Q: The target is an HPt domain-containing protein from Bacteroidota: MIDRETFSMTYDNFDKEVVVEIIDIFIAEYADRMAAIKKAIDERNFDGLNKCSHSLKGVVANFYDDTTHHLARQLEMKGKEEVIDGAEEIFLDLKAAAGSLLEELKDLRVQYV

The starting binder is an antibody Fv: VH: QVQLQQSGADLVRPGASVKLSCTASGFTIADYAMHWVKQRPEQGLEWIGRILLDKGDTKYAPKFQDKATLTADTSSNTAYLQLSSLTSEDTAVYYCGRNGNFDSWGQGTTLTVSS VL: DIVMTQSQKLMSTSVGDRVSITCKASQIVELLLAWYQQKPGQSPKPLIYLKSKRFTGVPDRFTGSGSGTDFTLTINNVQSDDLADYFCLQGLGLPLTFGAGTKLELK

Predicted starting complex, target first:
């Protein structure tokens, strides 16, 4: 869930077109990001899991969604520590949280068009 | 074409106040965030604060909360930075800028506080 | 406050070289990172926003890259006109904060 007050404090400082561009980048990349993390888990690709989760964590920080950020960090640490146990359960939670983030961003996007 | 024209250099005594101006052309300041920064050779660039006129919202960096006051006048398309209780630490170049990514900068105003 | 660190204060180069100037944030910034060029006695000139996008009129030889906390401004085929100070800005958290700058000078 996005901290909407903090989101506005940051993005009301920018041209609306810039804000839409940032949101559209995430929307366009969402499916590929989720698939890459799932594939890394299924293949026990710890380096891939670490790198894909780290990248998602960074992008999500720009949207002030602590829940999605925390879940991405948990999978990042699974990859770094080379521990697959529990990773699929965390991924299911991440997919739900990131899906809600995606829908919140689509809703916020309307305010900047 | 977007331009920000700042007021000229100023020499003031300690304890006084000063009001620096930044006049926009090519856009309406009420539609944009207007920012101010302070530049000194040894301390680099320091963000002072910004004003959002359409929301009536002003934010300051903590170290400038009791030093700076940001205002604006939509009829003259001008943003203002007022600095109070001047000391030698306020000697600097002051810039105005547009938006959080500073896509336009004023030419700078040199303020000298002589002791 | 988000601290922006430019570890190199001064870099020496030659015309035609490729130079990389780095900026590190004390916490994740990811996208809201900009770069500016400043020559003595002049106001800063916008170069890069959103870590990698050039402002209008900026030559293609200026590129920005990075992720998370680590960002790089790369100048390819350095020209004598590129000798200046370069600094980064994060726009994610208030107060907005700048790197201390990297001076690029001719060998």
């Amino acid at each position: 869930m996005i901290d909407r007050e903090t989101f506005s404090m940051t993005y009301d400082n920018f041209d609306k077109e810039v804000v839409v561009e940032i949101i559209d980048i995430f929307i366009a990349e969402y499916a590929d990001r989720m698939a890459a993390i799932k594939k890394a888990i299924d293949e026990r690709n710890f380096d891939g899991l670490n790198k894909c989760s780290h990248s998602l964590k960074g992008v999500v920080a720009n949207f002030y969604d602590d829940t999605t950020h925390h879940l991405a960090r948990q999978l990042e640490m699974k990859g770094k520590e080379e521990v697959i146990d529990g990773a699929e359960e965390i991924f299911l939670d991440l997919k739900a949280a990131a899906g809600s983030l995606l829908e919140e961003l689509k809703d916020l996007r309307v305010q900047y068009v | 074409q977007v331009q920000l024209q700042q007021s000229g250099a100023d020499l003031v005594r300690p304890g006084a106040s000063v009001k620096l101006s930044c006049t926009a052309s090519g856009f309406t300041i009420a539609d944009y965030a207007m920012h101010w920064v302070k530049q000194r050779p040894e301390q680099g660039l320091e963000w002072i604060g910004r004003i959002l006129l359409d929301k009536g919202d002003t934010k300051y960096a903590p170290k400038f909360q009791d030093k700076a006051t940001l205002t604006a006048d939509t009829s003259s398309n001008t943003a203002y930075l007022q600095l109070s209780s001047l000391t030698s630490e306020d000697t600097a170049v002051y810039y105005c800028g547009r938006n959080g990514n500073f896509d336009s900068w004023g030419q700078g105003t040199t303020l000298t506080v002589s002791s | 406050d988000i601290v922006m660190t430019q570890s190199q204060k001064l870099m020496s180069t030659s015309v035609g070289d490729r130079v990389s100037i780095t900026c590190k944030a004390s916490q994740i910034v990811e996208l809201l990172l900009a770069w500016y060029q400043q020559k003595p006695g002049q106001s800063p000139k916008p170069l890069i926003y959103l870590k990698s996008k050039r402002f209008t009129g900026v030559p293609d030889r200026f590129t920005g890259s990075g992720s998370g906390t680590d960002f790089t401004l790369t100048i390819n085929n350095v020209q004598s006109d590129d000798l200046a100070d370069y600094f980064c800005l994060q726009g994610l958290g208030l107060p907005l904060t700048f790197g201390a700058g990297t001076k690029l000078e001719l060998k």

How does it sit on the target?

A: Every structure and effect on binding described here is computed, not measured. Heavy- and light-chain residues carry H: and L:, target residues have no prefix, and numbering is sequential along each chain. The heavy chain holds the stretch from D12 to D15, with H:R50 and the H:G100 backbone hydrogen-bonding to N13. The light chain covers Y11, F14 and helical surfaces around E21 and G58. Salt bridges join H:K55 to D12 and L:K53 to E21.

Q: What happens with H to N at position H:35, G to D at H:100 and N to Y at H:101?

A: Predicted binding is much weaker. Originally H:H35 grazes N13, H:G100 bonds to its backbone and H:N101 rests on F14. The mutant cannot be placed reliably, and no single substitution can be blamed.

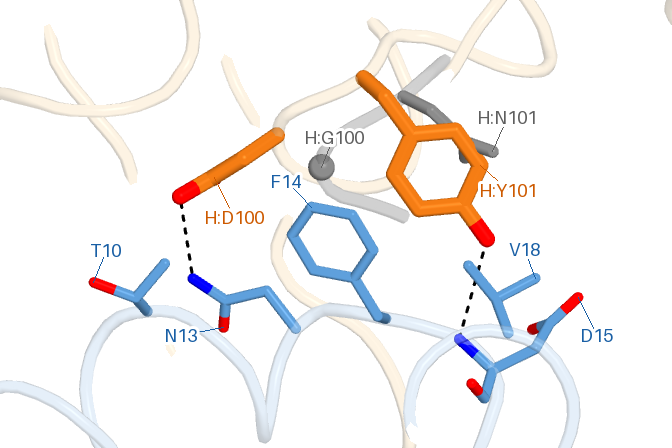
N to Y at H:101 and G to D at H:100 near N13 and F14, with old side chains gray, new ones orange and target residues blue. Only one of the repeated predictions is pictured each time, with dashes for its possible hydrogen bonds; a bond that most other predictions lack is treated as absent in the text.

Q: And L to W at position L:92?

A: The modelled interaction gets far weaker. Leucine lies against Y64 while its backbone hydrogen-bonds to T10 and Y64. Tryptophan yields no dependable pose, perhaps because its rigid rings are too bulky there.

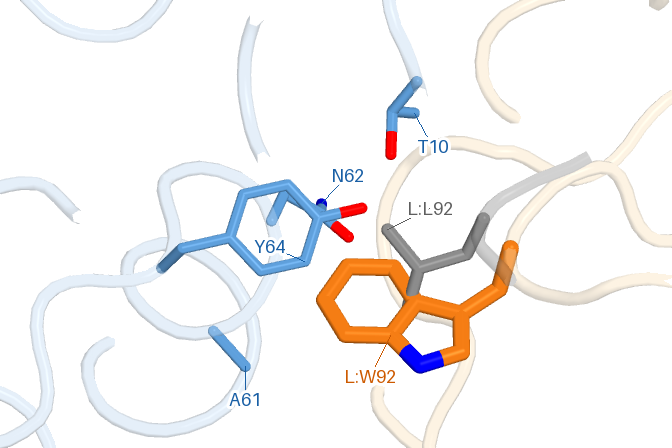
L to W at L:92, beside T10 and Y64.

Q: What about N to R at position H:99?

A: It greatly weakens predicted binding. Asparagine only brushes N13, F14 and D15. Arginine might seem a partner for D15, but no trustworthy pose emerges; it may be too long.

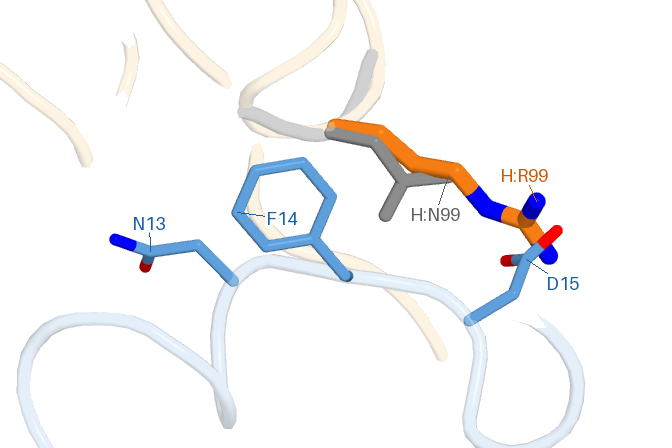
N to R at H:99, overlaid on the earlier pose near N13, F14 and D15.

Q: N to S at position H:101?

A: Predicted binding is essentially unchanged, so the starting design remains the current lead. Both side chains lean on F14, suggesting that this contact does not need the amide.

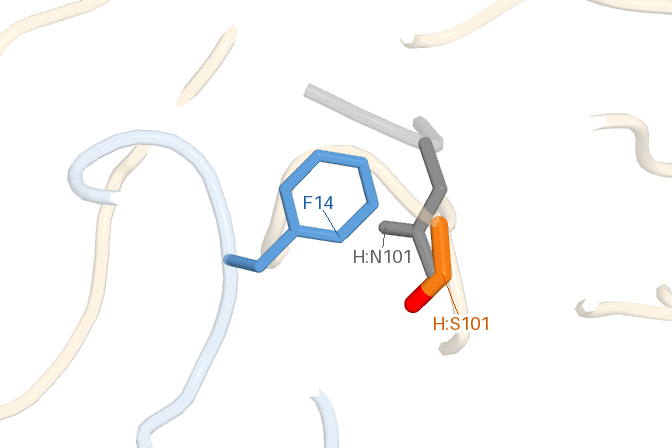
N to S at H:101, beside F14.

Q: How about L to N at position L:32, L to P at L:50 and K to Y at L:53?

A: The modelled interaction becomes much weaker, with no reliable pose. L:L32 normally covers Y11 and F14, L:L50 meets V18, E21 and I22, and L:K53 pairs with E21. Giving up both nonpolar cover and a charge pair plausibly hurts.

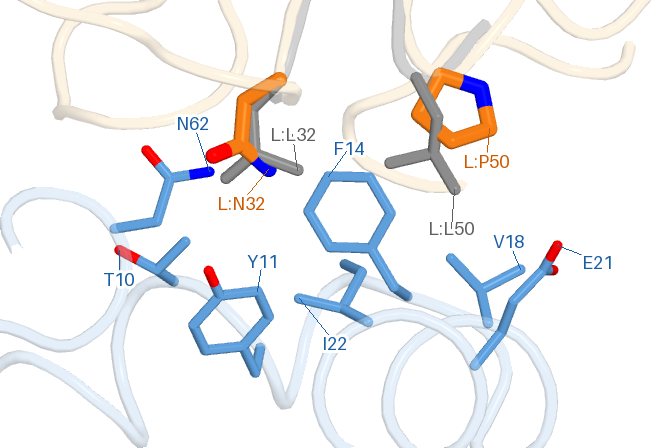
L to P at L:50 and L to N at L:32, overlaid on the earlier pose near Y11, F14 and I22.

Q: What does H to Y at position H:35 do?

A: Predicted binding is far weaker. Histidine makes only glancing contact with N13, so contacts explain little. The tyrosine mutant's placement is uncertain; its larger ring may crowd its neighbours.

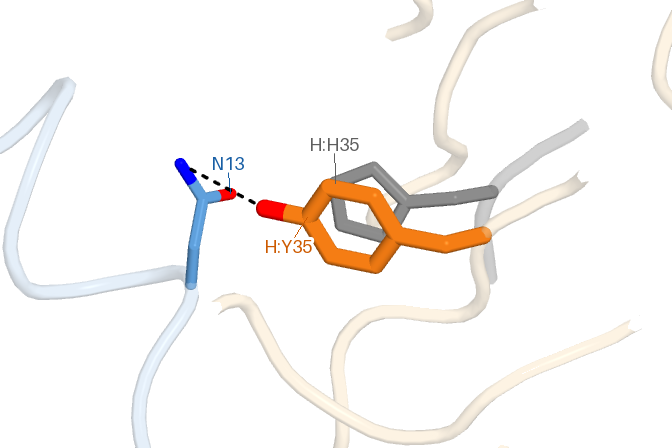
H to Y at H:35, beside N13.

Q: And K to R at position H:59, L to F at L:50 and G to R at L:91?

A: Together they sharply weaken the modelled interaction and leave the pose unresolved. H:K59 has no stable target contact, but L:L50 sits against the target and L:G91 skims T10 and F14, where extra bulk may not fit.

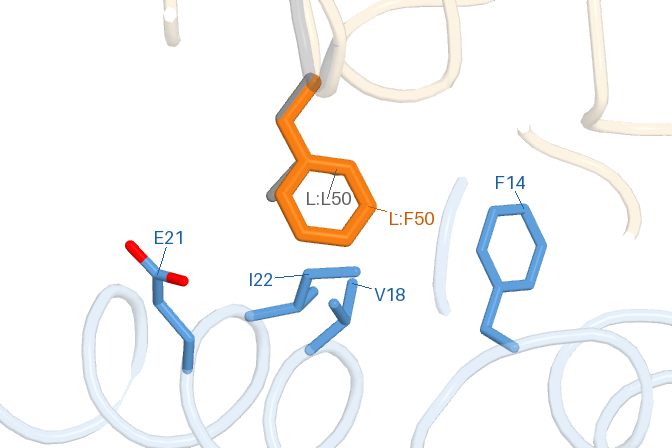
L to F at L:50, overlaid on the earlier pose near V18, E21 and I22.

Q: I to V at position L:28, L to P at L:31 and L to F at L:94?

A: Predicted binding is again much weaker, without a credible pose. L:I28 normally touches G58, L:L31 grazes I22 and N62, and L:L94 makes no lasting contact. Proline could distort its loop, though that effect is not isolated.

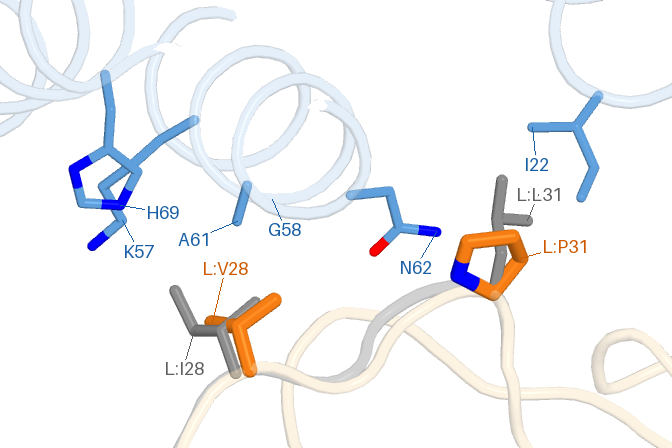
I to V at L:28 and L to P at L:31, overlaid on the earlier pose near G58 and N62.

Q: What follows from R to H at position H:50, N to W at H:99 and N to F at H:101?

A: A far weaker modelled interaction, with no settled pose. The arginine that bonds to N13 is gone, and two aromatic side chains replace asparagines beside F14, possibly overfilling that space.

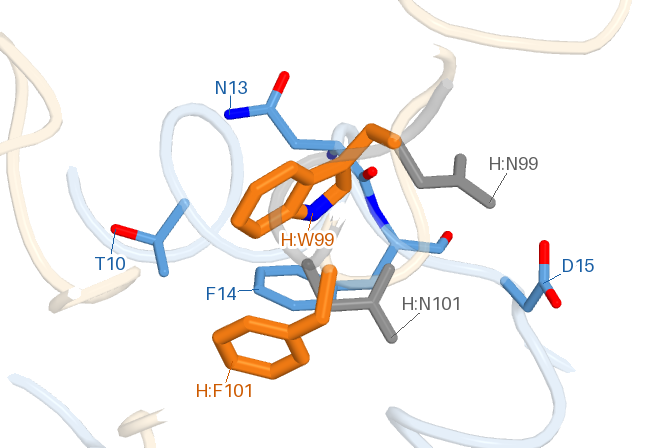
N to W at H:99 and N to F at H:101, overlaid on the earlier pose near N13 and F14.

Q: How about G to H at position H:100, L to Y at L:31 and G to A at L:91?

A: Predicted binding weakens greatly. All three add volume, at positions beside N13, N62 and F14 respectively. Crowding is plausible, but the pose is too uncertain to show where.

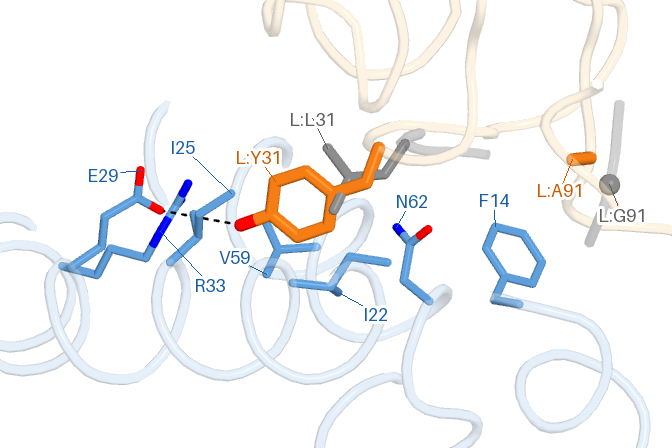
L to Y at L:31 and G to A at L:91, near F14, I22 and N62.

Q: And L to K at position L:50, G to V at L:91 and L to M at L:92?

A: The modelled interaction is much weaker, and the new contacts cannot be read reliably. Lysine brings charge where leucine meets nonpolar V18 and I22, while the other substitutions alter the loop that bonds to T10 and Y64. Either could matter.

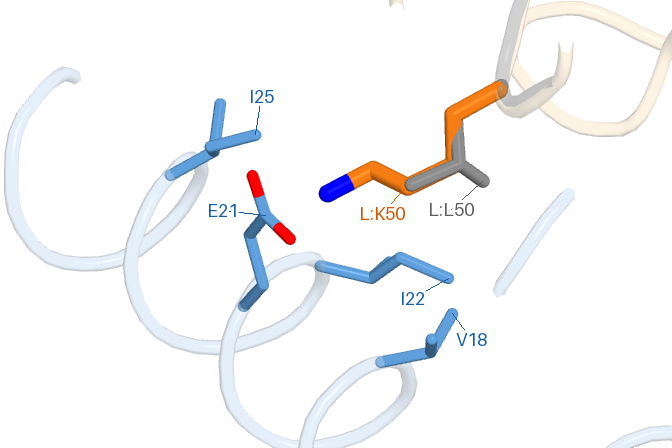
L to K at L:50, overlaid on the earlier pose near V18, E21 and I22.

Q: N to Y at position H:99?

A: Predicted binding is weaker, though less severely than with arginine. No convincing pose replaces asparagine's light contact with N13, F14 and D15, again suggesting limited room.

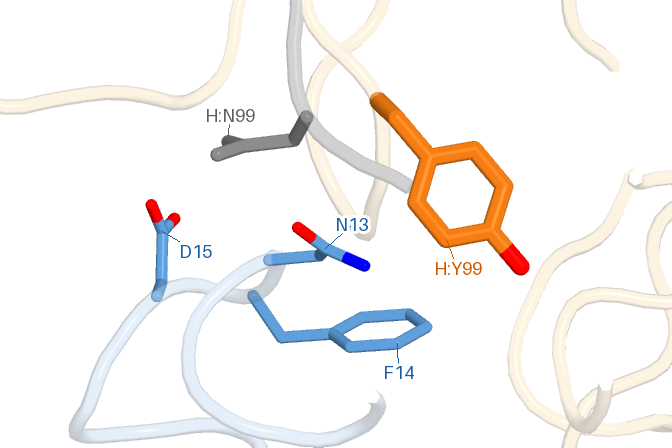
N to Y at H:99, overlaid on the earlier pose near N13, F14 and D15.

Q: What about N to K at position H:99, E to M at L:30 and L to F at L:31?

A: This mutant's modelled interaction is far weaker and its placement unclear. Lysine is another long residue at H:99, but replacing L:E30 against G58 and V59, or L:L31 near N62, may also contribute.

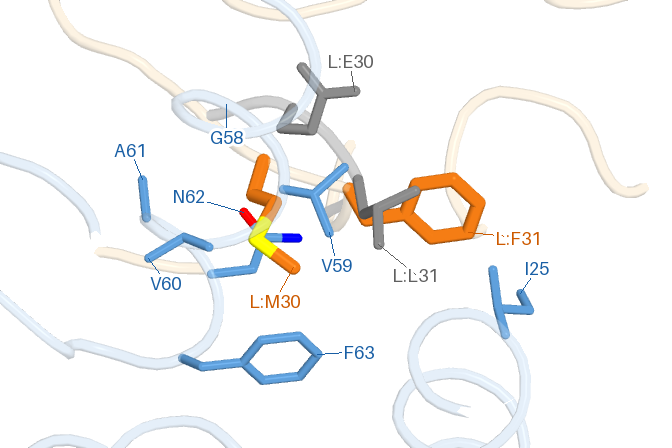
E to M at L:30 and L to F at L:31, overlaid on the earlier pose near G58, V59 and N62.

Q: And Y to H at position H:32?

A: Predicted binding is much stronger, and this mutant becomes the current lead. Tyrosine simply rests against D15, whereas histidine hydrogen-bonds to it. The smaller ring probably puts a donor where the carboxylate can use it.

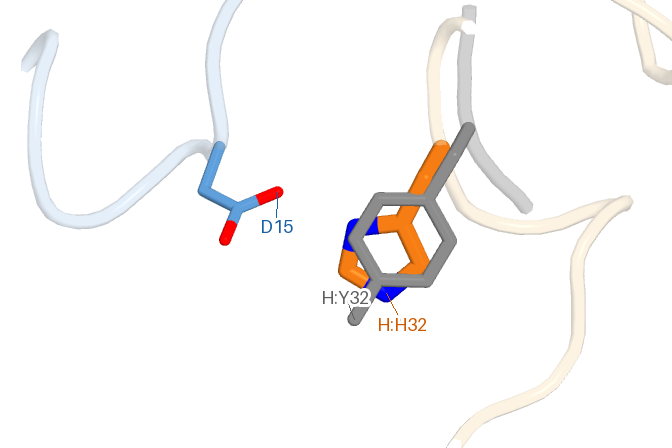
Y to H at H:32, beside D15.

Q: On that background, what of E to D at position L:30, K to R at L:53 and L to M at L:92?

A: The modelled interaction gets stronger, and all three join the current lead. L:D30 still touches G58 and V59. L:R53 keeps the E21 salt bridge and also reaches I25. L:M92 retains leucine's backbone bond to T10 and adds contact with A61 and Y64, perhaps helped by its flexibility. The L:L31 backbone also gains a hydrogen bond to N62. The credit belongs to the set.

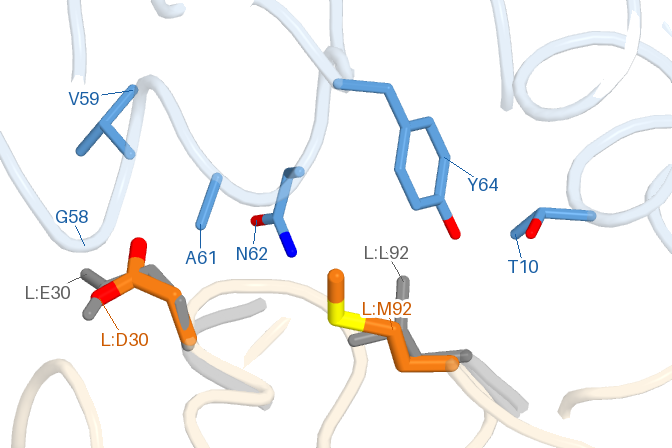
L to M at L:92 and E to D at L:30, near G58, A61 and Y64.

Q: H to S at position H:35, R to A at H:50 and L to P at L:50?

A: Predicted binding is far weaker than the current lead's. Both shortened heavy-chain residues lose touch with N13, costing arginine's hydrogen bond, and proline only skims E21 and I22 where leucine sat snugly. Hydrogen bonds from H:H32 and H:N99 to D15, and from L:Y49 to E21, also vanish. New contacts with F14 and N62 evidently do not compensate.

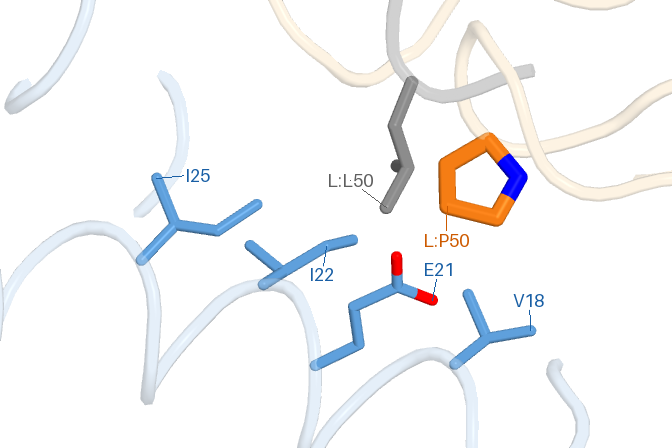
L to P at L:50, near V18, E21 and I22.

Q: How about A to G at position H:33, D to L at H:103 and D to N at L:30?

A: The modelled interaction weakens sharply, so the current lead stands. Some changes look helpful: leucine removes a like charge near D15, H:R98 gains a salt bridge to D15, and L:N30 bonds to the G58 backbone. But glycine loses alanine's contact with N13, H:H32 loses its D15 bond, L:30 leaves V59 and L:I28 leaves G58. Those losses apparently dominate.

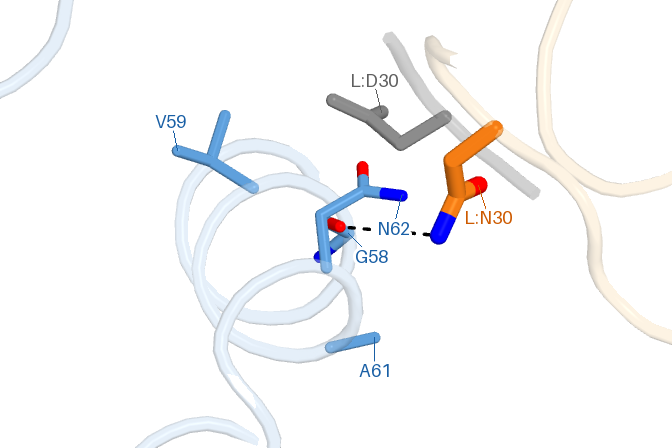
D to N at L:30, near G58 and V59.

Q: And L to I at position H:52, N to S at H:99 and G to A at H:100?

A: Predicted binding is stronger, and all three are kept. Isoleucine, like leucine, touches D12. Serine bonds to the D15 backbone, replacing asparagine's bond to that residue. Alanine preserves the backbone bond to N13 and adds contact with N13 and F14, suggesting room for a methyl group. H:H35 gains a bond to the N13 backbone, while L:L50 loses contact with V18. Individual contributions cannot be separated.

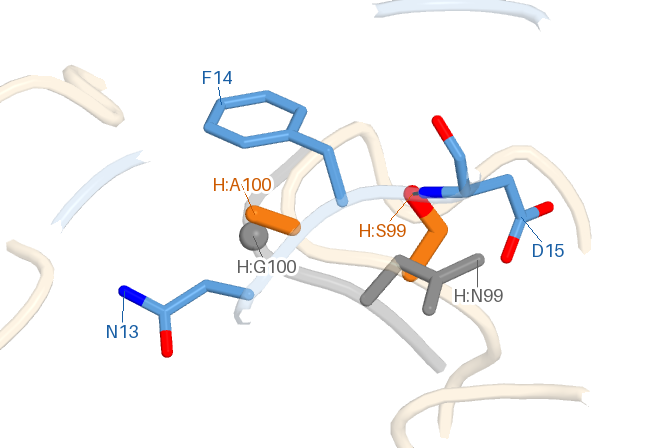
G to A at H:100 and N to S at H:99, near N13, F14 and D15.

Q: Which design comes out best overall?

A: This one, with far stronger predicted binding than the start: VH: QVQLQQSGADLVRPGASVKLSCTASGFTIADHAMHWVKQRPEQGLEWIGRIILDKGDTKYAPKFQDKATLTADTSSNTAYLQLSSLTSEDTAVYYCGRSANFDSWGQGTTLTVSS VL: DIVMTQSQKLMSTSVGDRVSITCKASQIVDLLLAWYQQKPGQSPKPLIYLKSRRFTGVPDRFTGSGSGTDFTLTINNVQSDDLADYFCLQGMGLPLTFGAGTKLELK

It carries H:H32, H:I52, H:S99, H:A100, L:D30, L:R53 and L:M92, and its interface is modelled with confidence.

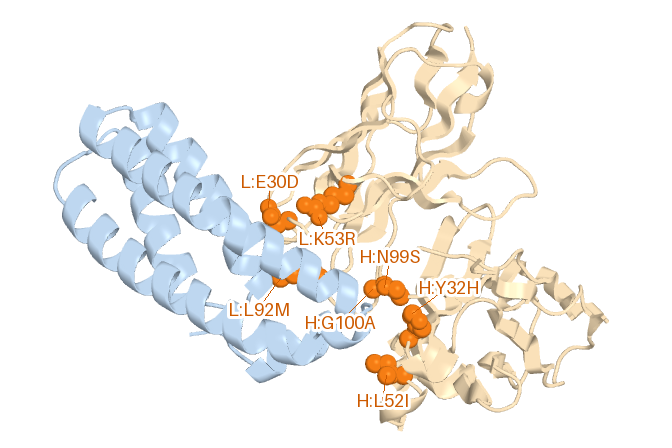
The final complex, with the target pale blue, the binder pale orange and side chains that differ from the start as orange spheres.

Q: What does this target want from a binder?

A: The predictions favor close polar partners along D12 to D15: histidine at H:32 for D15, the only gain traced to one substitution, H:R50 and H:H35 for N13, and H:K55 for D12. Small residues suit H:99 and H:100, and H:101 accepts asparagine or serine. On the light chain, they favor leucines at L:32 and L:50 against Y11 and I22, a positive charge at L:53 for E21, and methionine or leucine at L:92, with its backbone bonded to T10.

They disfavor long or aromatic residues at H:99, tyrosine at H:35 and tryptophan at L:92. Prolines in the contacting light-chain loops, enlarging L:G91 and trimming the side chains around N13 also look risky, though that evidence comes only from combined substitutions.